The target is a glutaredoxin from Nitrosopumilales: MEKIIVFVVPAVNGHLKIIQSNLKMNHKIEILTTPSCGNCKVVEAMLDEMNIKYTVIDVTEKPEYLEKYPIFTAPGVVIDDKLVFTGIPKKHELLEKLSA

The starting binder was a nanobody, numbered sequentially along its chain: EVQLVESGGGTVQPGGSLRLSCEVSGTLSRNRLMGWDRQAPGKQRELVATITSRGRPYYADSVKGRFAISRDKDKNTVYLEMNNLKPEDTAVYYCDVLQVISGSGGFIRSWGQGTQVTVSS

Folding the sequences together gives this model.
């Protein structure tokens, strides 16, 4: 299933830029988090805004996820069983991965 | 700053048992992982066992059913009971602590100096 997402960002020339992306809504998304992780909340908010389902995995409670996905900082963004981002991704980069 | 002191290593025959202890001192976050890694000569360090702050253990497949990790909440001490030891368990065993940096989600990982475990006839 695909979903068209349109958003507006500042361009380098001082004008607004419209970006249109086709989201595939069948991705398996896991967010590797820690307790009280502010950056993790930012990533969760991005996905919530896009109405995309995801699972939150607290790696201090499920250390098997740190063995499989060795991150040095939360959040880790796992898409279809692959670690794709660490830290806060740029919104357009996240959209590009979810449109593939 | 965290300091880790391992003890309990030694030499045993195959099928024997050992109990490792790690005393952790210094300032520890509430949300931390404590556990044991090991490294045999010429090999990469590997995870052996981890225990969460709530007491949930996790084991590498190679030690499941033979090793048991536990902790003493009052002393910040973590234990590894090793049973039915095999020659392939021979390694330096390191206590490790992984702590979360509040707010950022970053990690601080600390290791001890290690304690030798040798399994030989």

All structures and binding changes here were computed by a model that predicts structures and rates each variant's interface; none was measured.

The first trial, G106L, replaced a CDR3 glycine whose backbone hydrogen-bonded to target T73. The substitution seemed inconsequential for predicted binding, and the starting design remained the current lead. The leucine only grazed target F72 and T73, while binder F107 lost its packing against target V59 and T73. There was apparently room for a side chain here, but leucine added little.

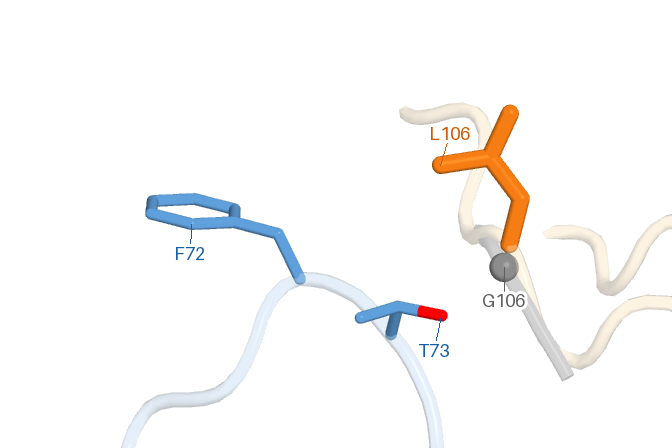
G106L near target F72 and T73, with the old residue in gray, the new one in orange and target residues in blue. In every panel, a dashed line is a polar contact in that particular model; the text follows the consensus of the predictions, so the two can differ.

S104N changed a CDR3 serine that brushed target N39, T73 and A74. In a word, the prediction was neutral. Asparagine also reached target C37 and G38, but only faintly, and binder F107 lost contact with target V59. The longer polar side chain found no steady partner, which may be why it was no improvement.

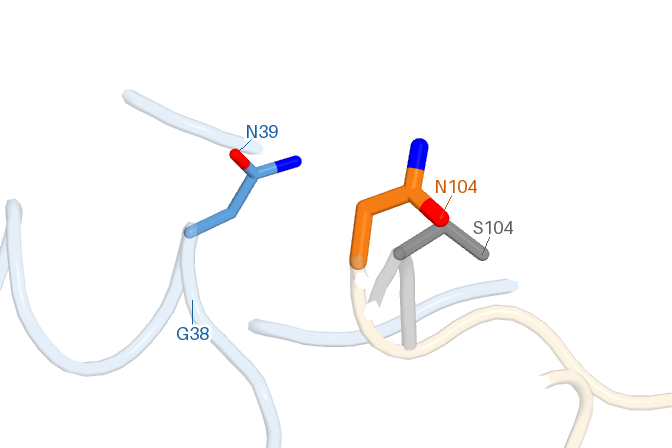
S104N beside target G38 and N39.

R56Y replaced a CDR2 arginine that formed a salt bridge with target E64 and a hydrogen bond to the backbone of target E61. With tyrosine in place, the modelled binder plausibly held the target less well. Y56 made no lasting contact, and binder G105 lost its backbone hydrogen bond to target T73. A neutral ring probably could not stand in for a positive charge on this acidic patch.

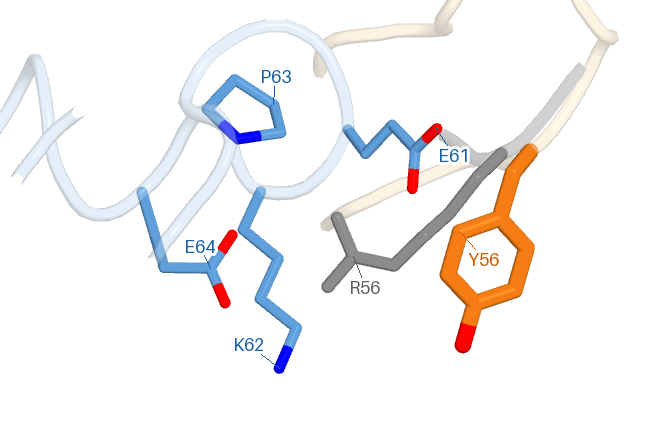
R56Y beside target E61, K62, P63 and E64.

S104T returned to the serine lying loosely against target N39, T73 and A74. Predicted affinity stayed about level with the current lead. Threonine skimmed the same residues and target C37, while backbone hydrogen bonds from binder G106 to target T73 and from binder F107 to target F72 disappeared. The contacts did not explain why those losses cost so little.

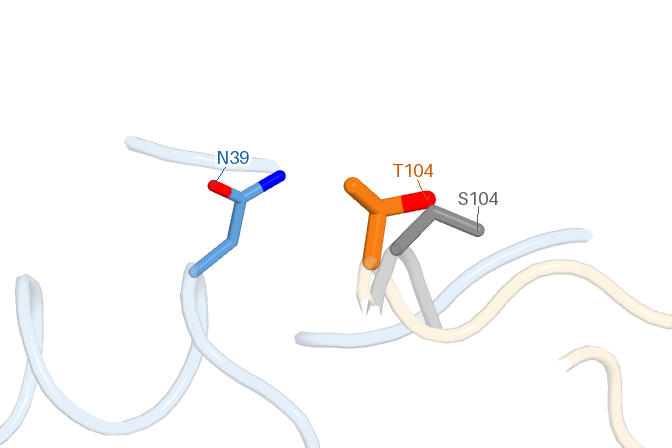
S104T beside target N39.

G106A+F107R altered both the glycine bonded to target T73 and the next CDR3 residue. Binder F107 packed against target T34, V59, L66, I71, F72 and T73, and its backbone hydrogen-bonded to that of target F72. The variant was predicted to rank far below the current lead, and the model could not place it with confidence. Since position 106 had tolerated leucine, the likelier cause was a charge in a largely nonpolar site, although F107R was not tested alone.

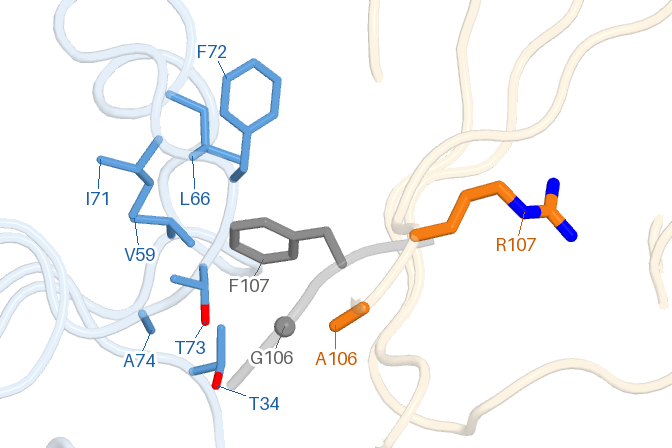
G106A+F107R laid onto the earlier design's pose, with target T34, V59, L66, I71, F72, T73 and A74.

F107L changed only that phenylalanine, with its broad contact on the patch around target I71 and F72. Carrying leucine, the binder was predicted to bind better, and it became the current lead. L107 packed against target I71 and F72 and kept the backbone hydrogen bond to the latter. Its narrower set of contacts did not explain the gain, though a smaller hydrophobic side chain may have fitted more comfortably.

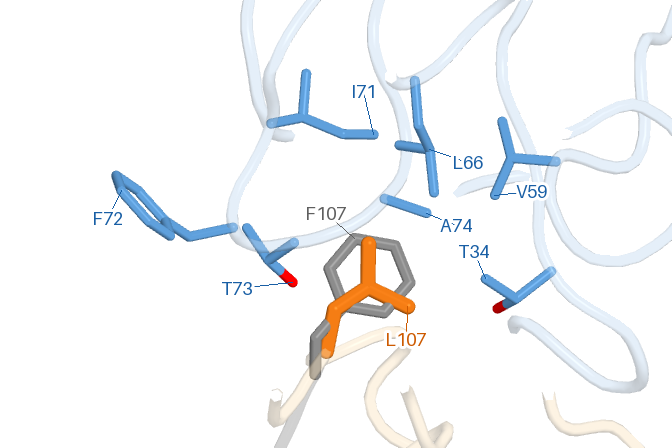
F107L among target T34, V59, L66, I71, F72, T73 and A74.

R56K revisited the arginine that engaged target E64 and the backbone of target E61. The substitution appeared unfavorable to predicted binding. Lysine only brushed target E61 and formed no salt bridge, and binder Y58 stopped packing against target E67. Taken with R56Y, this suggested that the site needed more than charge, probably arginine's reach and its broad, hydrogen-bonding guanidinium group.

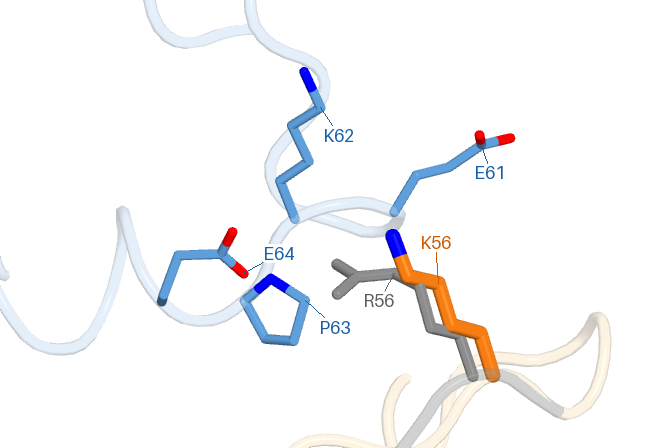
R56K beside target E61, K62, P63 and E64.

R32K exchanged a CDR1 arginine that had no stable contact with the target. The computed effect was best summed up as neutral, and the arginine stayed. Lysine did not engage the target either, so the swap presumably had little to disturb.

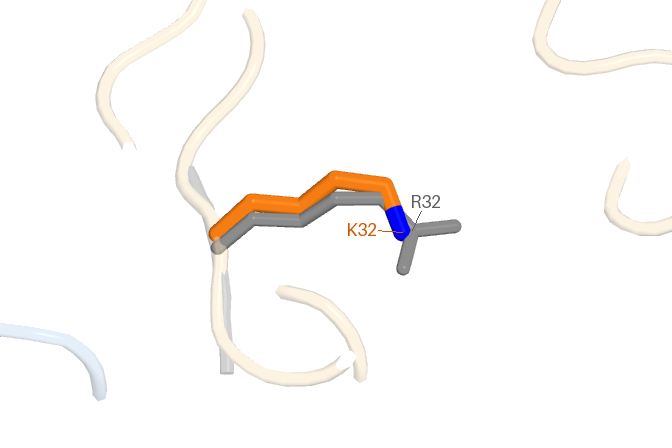
R32K, with no target residue near enough to be drawn.

T50R+T52A changed two CDR2 threonines, both resting on target P63, with binder T52 also touching target E61. With the pair in place, the modelled binder plausibly bound much as before, and the current lead was kept. R50 still packed on target P63 and added a salt bridge to target E67, while A52 retained only target E61. The backbones of binder S53 and R54 gained hydrogen bonds to target T60 and E61, respectively, and binder Y58 shifted its packing from target E67 to P63. Gains and losses may have cancelled.

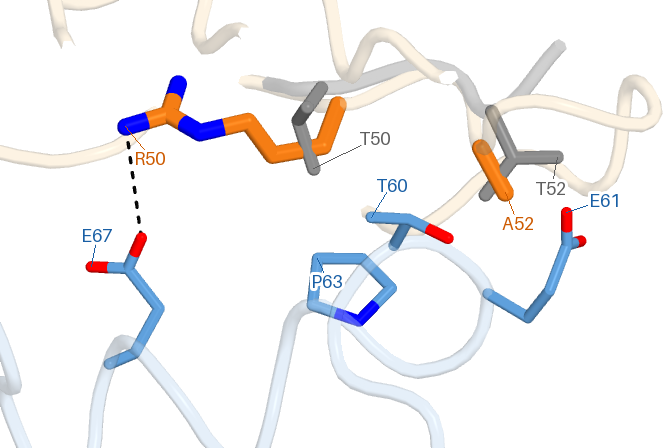
T50R+T52A with target T60, E61, P63 and E67.

Y58A+L107A trimmed two side chains. Binder Y58, in CDR2, lay against target E64 and E67 and hydrogen-bonded to the latter, while binder L107 sat on target I71 and F72. Predicted affinity fell sharply, and no reliable binding pose emerged. Removing bulk at separate parts of the interface probably left too little to hold it together, though the blame could not be divided.

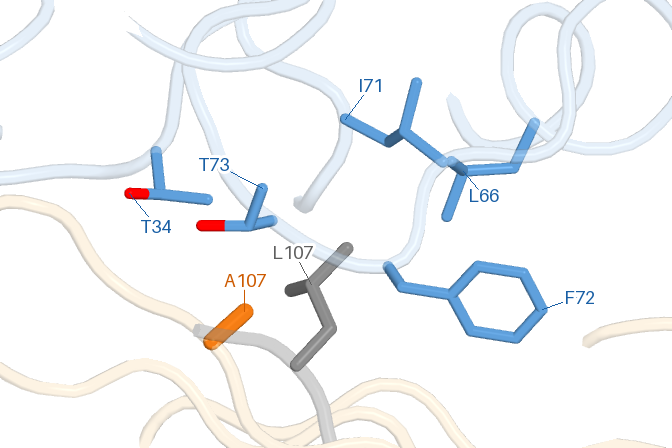
L107A, from Y58A+L107A, with target T34, L66, I71, F72 and T73.

N31P+S104G replaced a CDR1 asparagine that packed on target P35, along with the serine near target N39, T73 and A74. The variant was predicted to rank above the current lead and took its place. P31 made no steady contact and G104 remained only lightly engaged, but binder R32 now packed against target P35 and T60. Proline restricts a backbone and glycine frees it, so a change in loop shape was a plausible cause. Neither substitution could be credited alone.

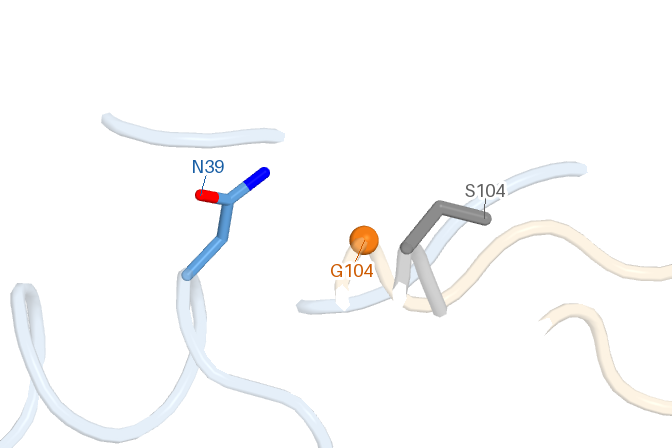
S104G, from N31P+S104G, beside target N39.

L33F enlarged a CDR1 leucine that rested on target T60 and P63. Carrying it, the binder was expected to bind far worse than the current lead. The ring kept target P63 but traded target T60 for L66, which binder L98 also began to touch. The site probably suited leucine's size and shape, and could not take a rigid ring without rearranging.

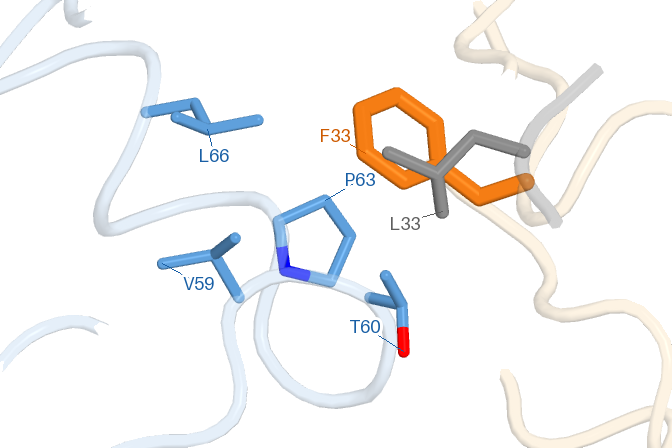
L33F with target V59, T60, P63 and L66.

Y58T shortened the tyrosine, which in the current lead packed against target E64. The substitution seemed strongly unfavorable to predicted binding. Threonine touched target P63 instead, and binder L107 gained contact with target T34. Although threonine also carries a hydroxyl, it likely lacked the length and flat surface needed to lie along the target helix.

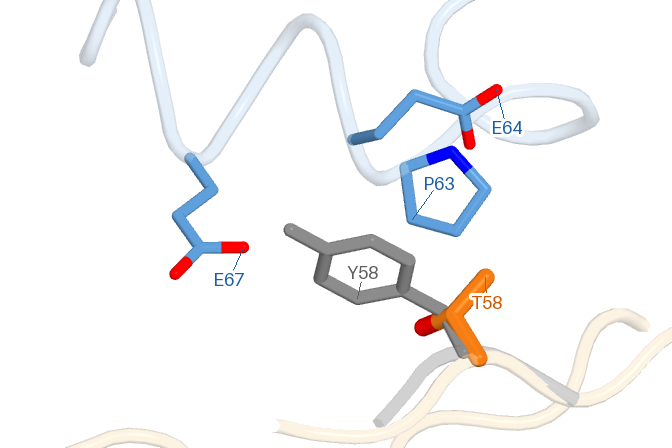
Y58T with target P63, E64 and E67.

Y58K+L107V replaced the tyrosine on target E64 and the leucine on target I71 and F72. In brief, the prediction was much worse, and the model settled on no convincing pose. Lysine might seem suited to nearby glutamates, but losing the ring had already proved costly with Y58T. Valine's shorter reach may have added to the damage.

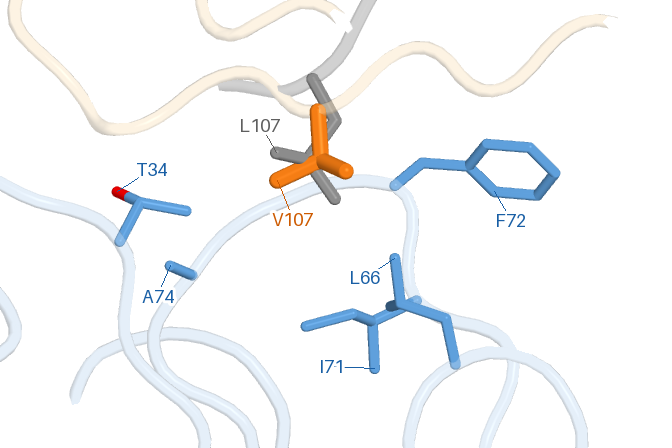
L107V, from Y58K+L107V, with target T34, L66, I71, F72 and A74.

G104R+L107F changed the glycine that skirted target N39, T73 and A74, and restored phenylalanine in place of the leucine on target I71 and F72. The modelled binder plausibly bound worse than the current lead. R104 hydrogen-bonded to target N39 through its backbone, F107 spread over target T34, I71, F72, T73 and A74, and binder V100 reached target P35. These extra contacts did not account for the decline. It agreed with the earlier preference for leucine at 107, though the arginine could also have contributed.

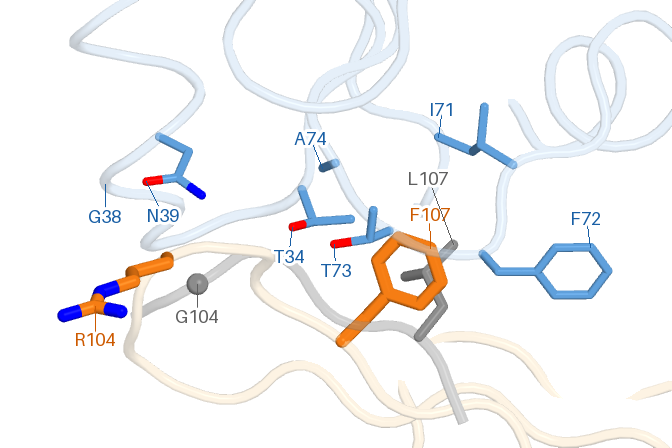
G104R+L107F with target T34, G38, N39, I71, F72, T73 and A74.

R54K+L107E replaced a CDR2 arginine that packed against and salt-bridged to target E61, together with the leucine on target I71 and F72. Predicted affinity dropped steeply, and the binder shifted on the target. K54 had no steady partner, and E107 merely grazed target F72 and T73. Binder L33 lost target T60 and P63, and binder T52 lost target E61. New packing of binder L47, Y58 and V100 on target L66, P63 and P35, respectively, did not compensate. Both the lost salt bridge and a charge at the nonpolar site were plausible causes.

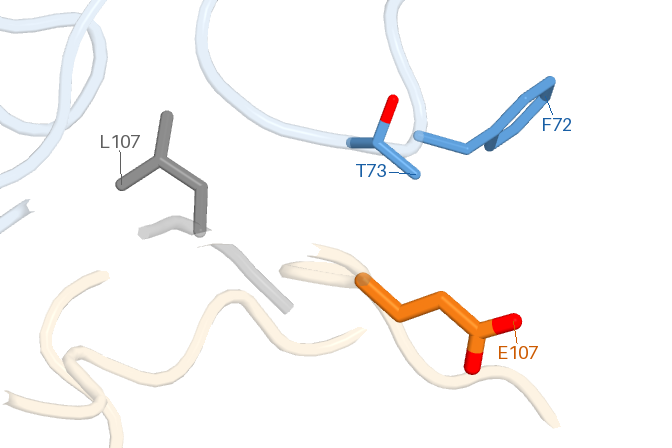
L107E, from R54K+L107E, near target F72 and T73, with the old binder laid onto the new pose.

G106R replaced the CDR3 glycine, which by then only brushed target F72 and T73. The variant was predicted to rank above the current lead and succeeded it. Arginine itself made just a glancing contact with target F72. However, binder G104 gained a backbone hydrogen bond to target T34, and binder L107 exchanged target I71 for T34 and L66. The benefit was probably indirect, through a reseated loop. Since leucine here had been neutral in the starting design, it may have depended on arginine specifically or on the intervening substitutions.

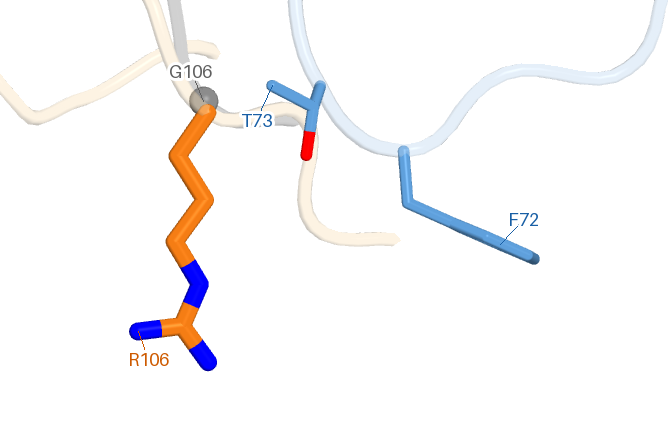
G106R near target F72 and T73.

The best design overall carried N31P+S104G+G106R+F107L. It had a confidently modelled interface and was predicted to bind far better than the starting nanobody.

Its sequence was: EVQLVESGGGTVQPGGSLRLSCEVSGTLSRPRLMGWDRQAPGKQRELVATITSRGRPYYADSVKGRFAISRDKDKNTVYLEMNNLKPEDTAVYYCDVLQVISGGGRLIRSWGQGTQVTVSS

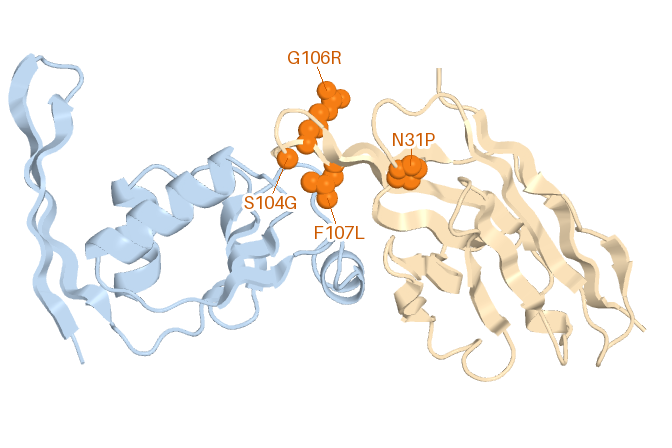
The final complex, with the target in pale blue, the binder in pale orange and side chains that differ from the start as orange spheres.

For this target, the predictions favored a binder that engaged two regions. On the largely acidic stretch from target T60 to E67, they favored arginine at binder 56 for the salt bridge to target E64, tyrosine at 58 lying against that same glutamate, and leucine at 33 on target T60 and P63. Binder R54 paired with target E61 and appeared worth keeping, though it was never changed alone. On the patch formed by target T34, L66, F72 and T73, they favored a medium-sized hydrophobic residue at binder 107, leucine over phenylalanine, supported by CDR3 backbone hydrogen bonds to target T34, F72 and A74. Proline at binder 31 with glycine at 104, and arginine at 106, seemed to help by positioning their loops.

The predictions argued against lysine or tyrosine at binder 56, phenylalanine at 33, and losing the ring at 58. Variants with a charged or smaller residue than leucine at 107 also fared very poorly, although each carried a second substitution. Additional contacts alone were no dependable sign of better predicted binding.